# A two-helix minibinder for a DUF2249 protein

The target is a DUF2249 domain-containing protein from Gammaproteobacteria: MEFVAIDVSELAPPEPMTVILTALANLEQGDCLLVTHRRQPFPLYEKLIQAGWAYHCQVHSDDHISLFIYRQIAQQLFEQHFNDRNFQSKG

The starting design is a 68-residue minibinder: GKISKRDLIKFIALAELYKKSASYIARLLKKKGGKEMSKEDKVKLRYTYLDLKIDYDEMRKIIEKVLQ

The two are predicted to dock like this:
């Protein structure tokens, strides 16, 4: 699994959504999109799940998050590679 | 004034985002008829409300260009 990184934190709406959706359309089935964003896009999460995606969000501060988006069928692969790369948050 | 094609496309996308944020907030508020909202749901409300305000501000900028 490769982690494909994009940063939308400096973009004004609606550009973050456009960039994320375009990147997902181009993502290889076994890869993960890593999004740097200012805020959690909570309404997007429901749409992602309905379209066969899964996500994991790391909250760094009030205006800084890392959002991982990957295919639901790749959940086990994501968990393996996420742990191996030490993306895990330490409390 | 006249709206550019780019600004029209942008406005339509913003309006759709605004609609989704508002609907999501309505569901959060309806969910707890009389009970205090959970800490997790308060986080969802705060962030979605910020998105609502920003989407509105971007839409307002486009409208103001047309009204000039």
């Amino acid at each position: 699994m490769e982690f494909v990184a994009i940063d939308v934190s400096e973009l004004a709406p609606p550009e973050p959504m456009t960039v994320i959706l375009t990147a997902l359309a181009n993502l290889e089935q076994g890869d993960c999109l890593l999004v740097t964003h200012r805020r959690q896009p909570f309404p997007l999460y429901e749409k992602l799940i309905q379209a066969g995606w899964a996500y994991h969000c790391q909250v760094h501060s009030d205006d800084h998050i890392s959002l991982f988006i990957y295919r639901q069928i790749a959940q086990q692969l994501f968990e393996q590679h996420f742990n191996d790369r030490n993306f895990q948050s330490k409390g | 004034g006249k709206i550019s094609k780019r600004d029209l496309i942008k406005f339509i996308a913003l309006a759709e985002l605004y609609k989704k944020s508002a609907s999501y907030i309505a569901r959060l508020l309806k969910k707890k008829g009389g009970k205090e909202m959970s800490k997790e749901d308060k986080v969802k409300l705060r962030y979605t409300y910020l998105d609502l305000k920003i989407d509105y501000d971007e839409m307002r900028k486009i409208i103001e260009k047309v009204l000039q």

The site combines nonpolar patches with charged side chains. Binder helix 1 runs from the target's P13–P14 loop toward its F42, P43 and K47, while helix 2 meets the target's F42, R39 and P13. All structures and binding effects described here are computed predictions, and none has been measured. Each trial is compared with the template, the best design up to that point.

## Around the target's R39, F42 and K47

Trial 1, I54->E, is strongly favored by the calculation. On helix 2, I54 only rests against target P13. Glutamate keeps that contact and adds salt bridges to target R38 and R39, suggesting that these arginines reward a nearby negative charge. E54 enters the template.

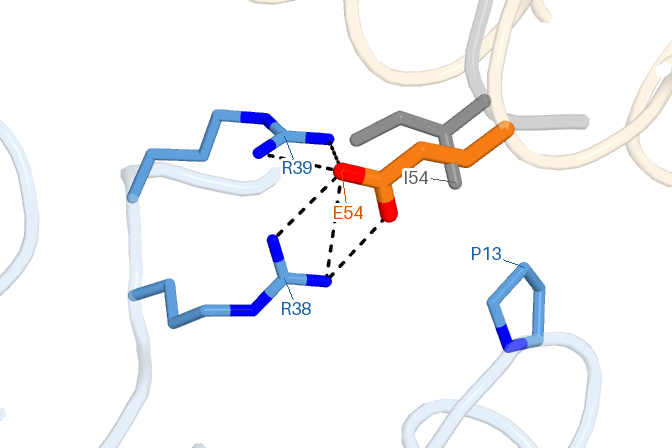
I54->E beside target P13, R38 and R39, with the old side chain gray, the new one orange and target residues blue. Dashes in these pictures mark polar contacts in a single prediction; some don't hold up in repeat predictions, and the text doesn't count them.

In trial 2, K20->D + R27->G is favored. On helix 1, K20 sits close to the like charge of target K47, and aspartate turns that encounter into a salt bridge. Glycine gives up R27's bridge to target E46, while binder T48 picks up contact with target P43. Relieving repulsion plausibly outweighs the lost bridge, though neither edit is tested alone. Both are carried forward.

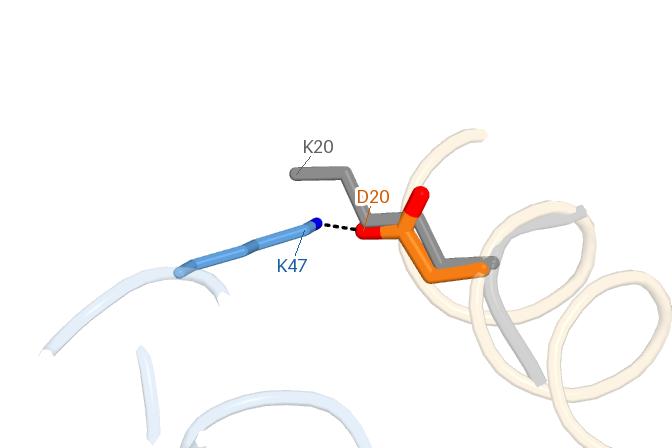
K20->D beside target K47.

Trial 3 makes Y24->R, which the calculation strongly disfavors. The helix 1 tyrosine lies against target F42 and P43. Arginine keeps P43 and bridges to target E46 but leaves F42, and the binder's D20 bridge and its contacts from L17 to target M17 and T48 to target P43 disappear. A new ion pair seems a poor exchange for a ring covering this nonpolar patch. Y24 stays.

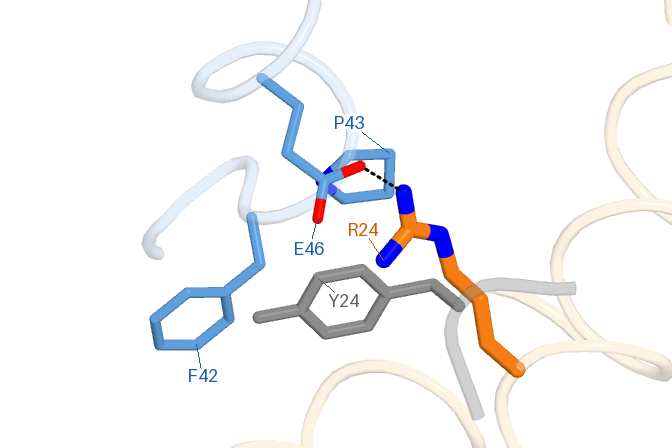
Y24->R with target F42, P43 and E46.

Y47->D, in trial 4, is favored. The helix 2 tyrosine touches target R39, Q40 and F42. Aspartate still meets R39 and F42 and now hydrogen-bonds to the Q40 backbone, while binder R46 gains contact with target D62. A short hydrogen-bond acceptor may fit this loop better, especially with the target's arginine nearby. The template takes D47.

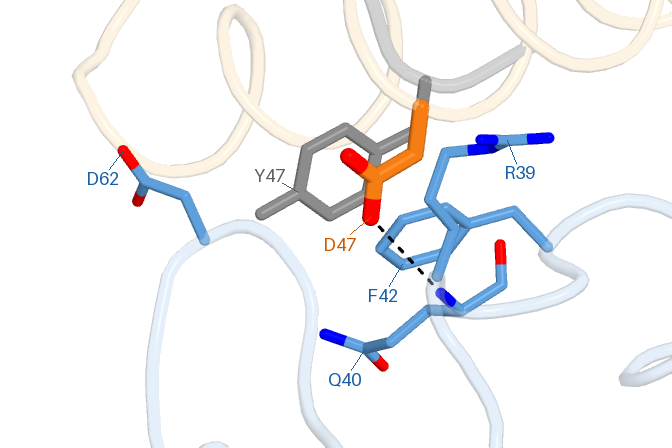
Y47->D among target R39, Q40, F42 and D62.

## The proline surfaces

For trial 5, L14->K, the result is strongly disfavored. L14 on helix 1 covers target P13 and P14, and with lysine the binder cannot be placed reliably. Proline rings offer little to compensate a buried charge, which is a likely cause. Leucine remains.

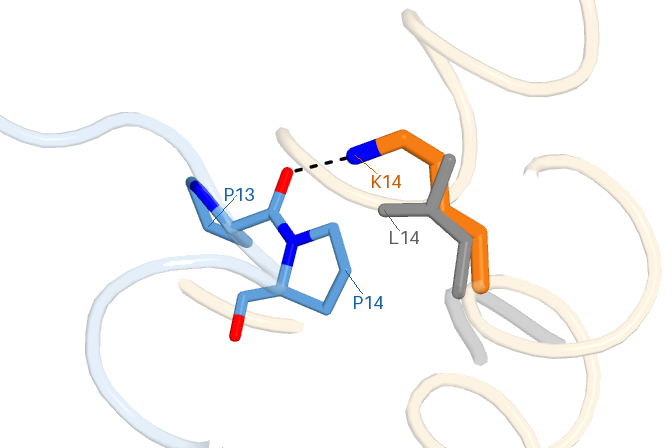
L14->K beside target P13 and P14.

Trial 6 introduces E54->W and is disfavored. Tryptophan touches target A12 as well as P13, but gives up both arginine bridges. Binder V43 and R46 also lose contacts, and D47 loses its backbone hydrogen bond. Charge appears more useful here than bulk, and E54 is retained.

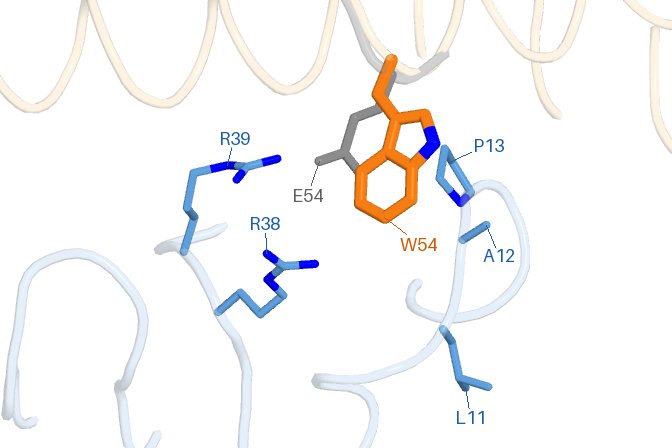
E54->W with target L11, A12, P13, R38 and R39.

With T48->F, trial 7 is strongly disfavored by the calculation. The small helix 2 threonine sits against target P43, whereas phenylalanine meets target F42. Binder V43 and D47 both lose F42, and D47's hydrogen bond goes too. The ring probably crowds its neighbors off the target. T48 stays.

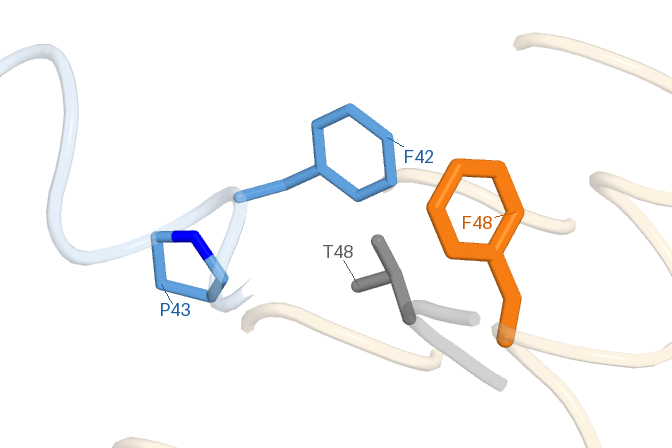
T48->F beside target F42 and P43.

Trial 8 pairs L14->H + K44->A, a strongly disfavored combination. In the template, L14 covers target P13 and P14, and K44 on helix 2 leans on target F42. The variant has no dependable docked arrangement. Either a polar ring at 14 or a shortened side chain at 44 could weaken packing, and this trial cannot separate them. Neither is kept.

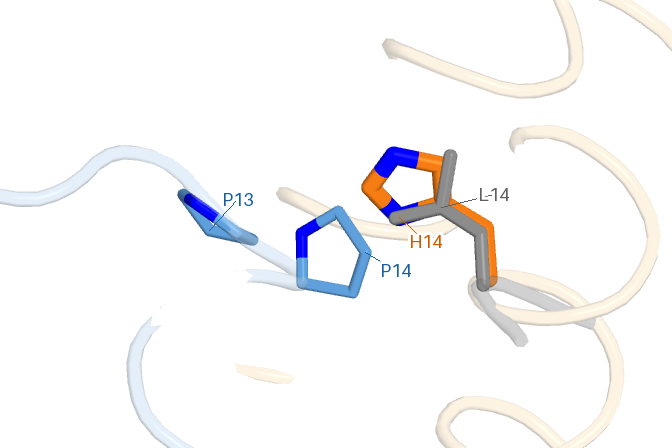
L14->H beside target P13 and P14.

## Polar partners and the packing beside them

D20->Y + D47->H, trial 9, is strongly disfavored. Y20 trades the salt bridge to target K47 for packing against K47 and P43 and a hydrogen bond to the P43 backbone. H47 preserves the aspartate's contacts, but binder R46 leaves target D62. Removing two negative charges near basic target residues may cost more than the added packing returns. Both aspartates remain.

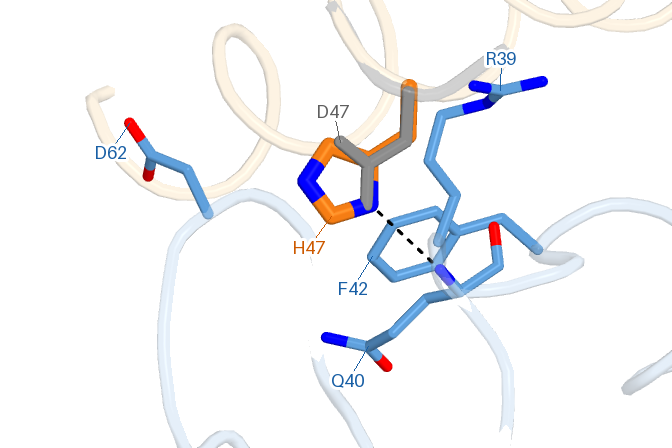
D47->H among target R39, Q40, F42 and D62.

Trial 10, K10->R, leaves the calculation essentially unchanged. On helix 1, lysine touches target P14, while arginine instead forms a salt bridge with target E15. The two interactions seem roughly interchangeable, and the template keeps K10.

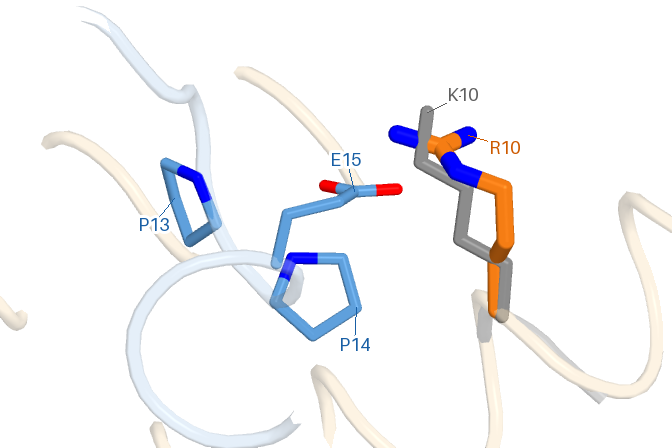
K10->R with target P13, P14 and E15.

In trial 11, K10->Y + K44->L is disfavored. Y10 retains target P14 and adds packing and a hydrogen bond to target E15, and L44 touches target F42 as lysine does. However, binder V43 and R46 lose their contacts and D47 its hydrogen bond. Helix 2 may be seated less well, though the cost cannot be assigned to either edit. Both lysines stay.

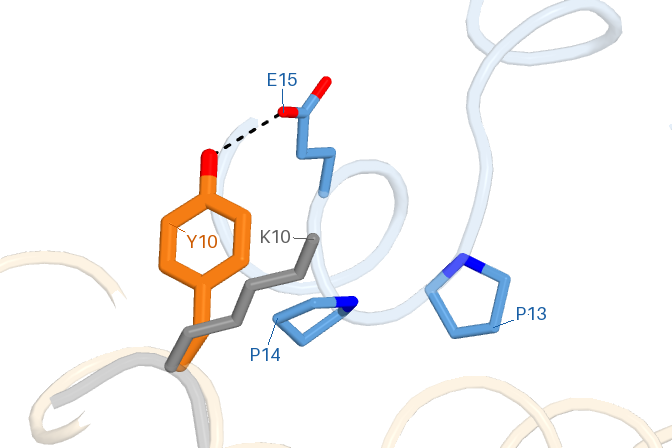
K10->Y with target P13, P14 and E15.

Trial 12 combines L14->I + Y24->F and is neither favored nor disfavored. Isoleucine still covers target P13 and P14, and phenylalanine still covers target F42 and P43. This suggests that nonpolar packing is what these positions supply, with little need for the tyrosine hydroxyl. The template is unchanged.

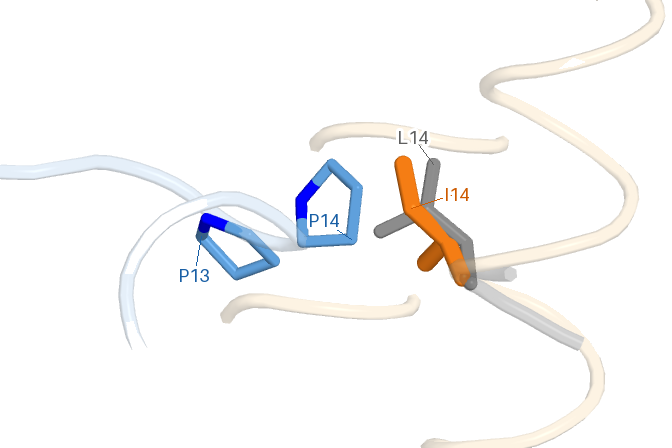
L14->I beside target P13 and P14.

## The arginine loop and neighboring P13

D51->Y, in trial 13, comes out about even. The helix 2 aspartate forms a salt bridge with target R39. Tyrosine instead lies along target H37, R39, Q40 and P41, hydrogen-bonding to H37 and the R39 backbone. The broader contact apparently makes up for the lost charge. D51 is retained.

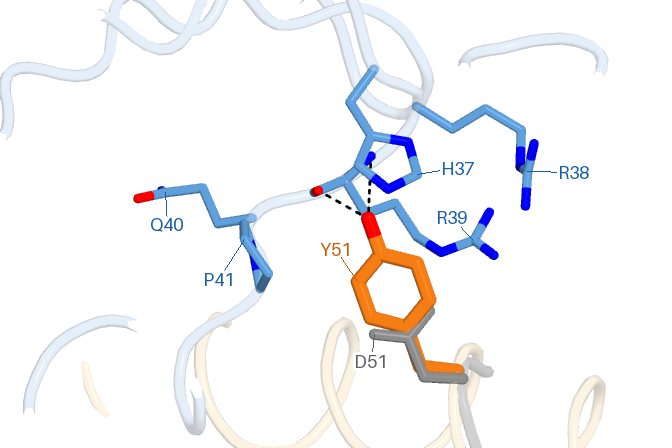
D51->Y with target H37, R38, R39, Q40 and P41.

Trial 14 makes R46->K + D47->R, and the calculation strongly disfavors it. K46 has no stable partner, and R47 takes over the bridge to target D62. Position 47 keeps target F42 but loses R39 and the Q40 backbone bond, and binder V43 leaves F42. A positive charge near target R39 may contribute, although the edits are not separated. Neither is adopted.

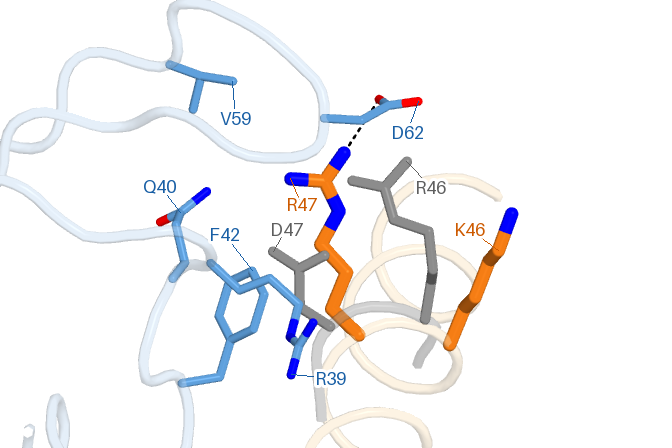
R46->K + D47->R among target R39, Q40, F42, V59 and D62.

In trial 15, D51->N + E58->R is strongly disfavored. Asparagine reduces the salt bridge with target R39 to a hydrogen bond. Farther along helix 2, R58 keeps glutamate's contact with target P13 and adds A12 and a bond to the P13 backbone, while binder K10 loses target P14. Making this face more positive probably suits the target's arginines poorly, though trial 13 shows that position 51 can do without its charge. Both acids stay.

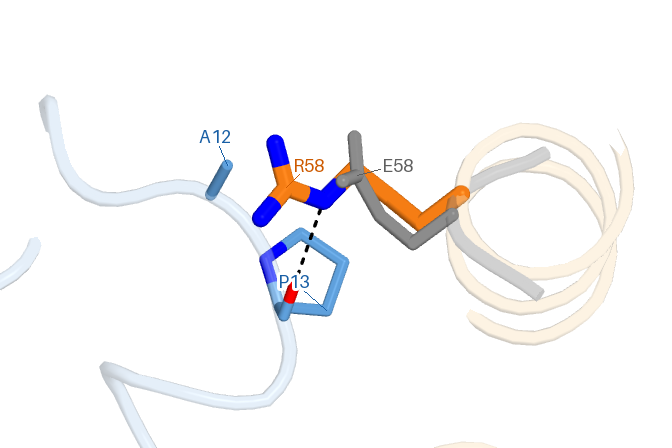
E58->R beside target A12 and P13.

Trial 16, D20->G + D47->Q, is strongly disfavored by the calculation. The aspartates supply the bridge to target K47 and the bond to the target's Q40 backbone, and the variant yields no trustworthy binding geometry. Lost charge pairing and glycine's tendency to loosen helices are possible causes. The template keeps D20 and D47.

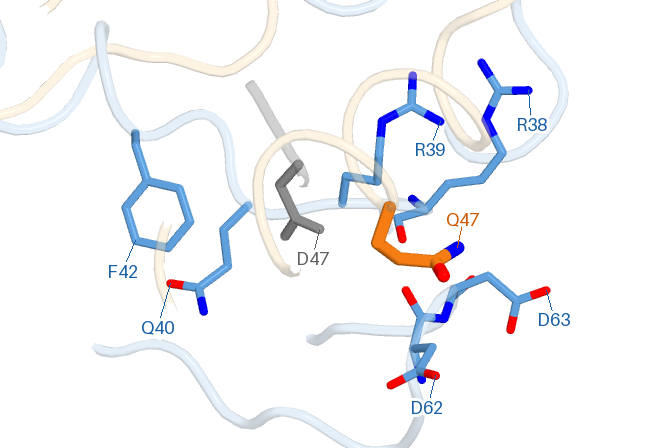
D47->Q, with the variant laid onto the template's pose, near target R38, R39, Q40, F42, D62 and D63.

For trial 17, E54->D, the calculation is indifferent. The shorter acid still touches target P13 and bridges to R38 and R39. Taken with isoleucine and tryptophan, this suggests that negative charge matters more than exact reach. E54 remains.

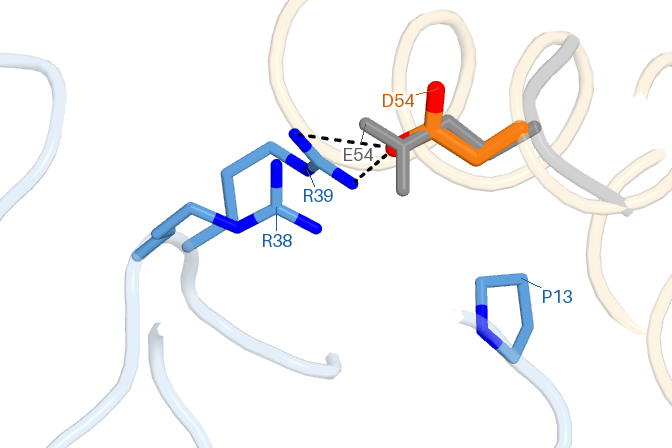
E54->D beside target P13, R38 and R39.

Trial 18 tests L14->H alone, and it is strongly disfavored. With histidine replacing the leucine over target P13 and P14, the binder's placement becomes uncertain. This edit is therefore enough to produce a loss like that of trial 8, leaving the effect of K44->A unknown. As with lysine, polarity is the likely problem, and L14 stays.

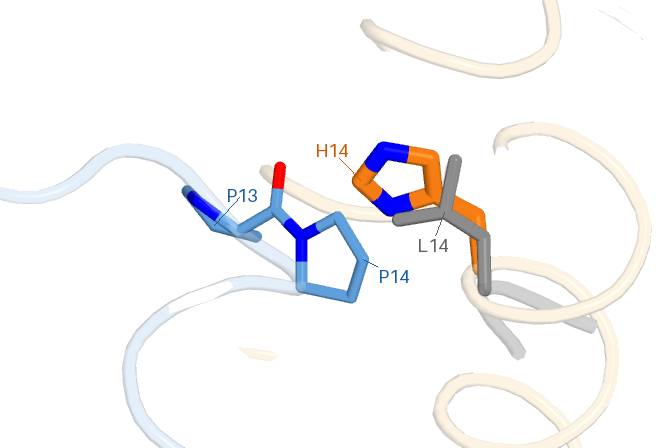
L14->H with target P13 and P14.

## The interface as a whole

The best design carries K20->D + R27->G + Y47->D + I54->E. It is strongly favored over the start, and its interface is predicted with confidence.

Its sequence is: GKISKRDLIKFIALAELYKDSASYIAGLLKKKGGKEMSKEDKVKLRDTYLDLKEDYDEMRKIIEKVLQ

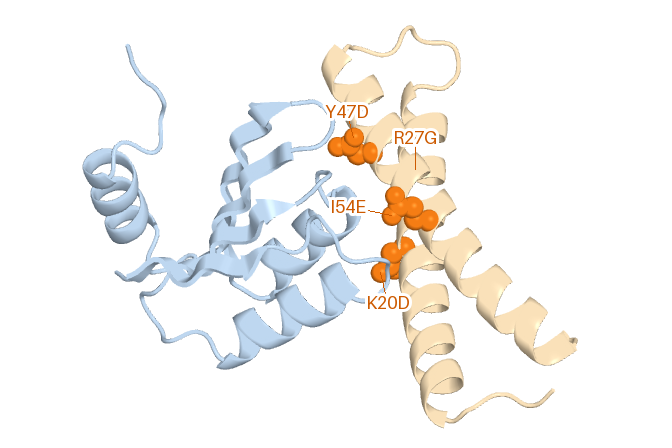
The final complex, with the target pale blue, the binder pale orange and side chains that differ from the start as orange spheres.

The predictions favor nonpolar cover for the target's prolines: leucine or isoleucine at binder position 14 over P13 and P14, and tyrosine or phenylalanine at 24 over F42 and P43. Binder A13, L17, V43 and a small T48 add to that packing.

Around it, they favor acids facing the target's basic residues. The clearest case is glutamate or aspartate at binder position 54, opposite R38 and R39. Aspartate is also favored at binder 47, by the target's Q40 backbone, and probably at 20, opposite target K47, where the evidence comes only from paired edits. Binder position 10 tolerates arginine, and 51 tolerates tyrosine.

The predictions argue against polar or charged residues at binder position 14, arginine at 24, bulky rings at 48 or 54, and combinations that strip negative charge from the binding face, even when they bring new contacts.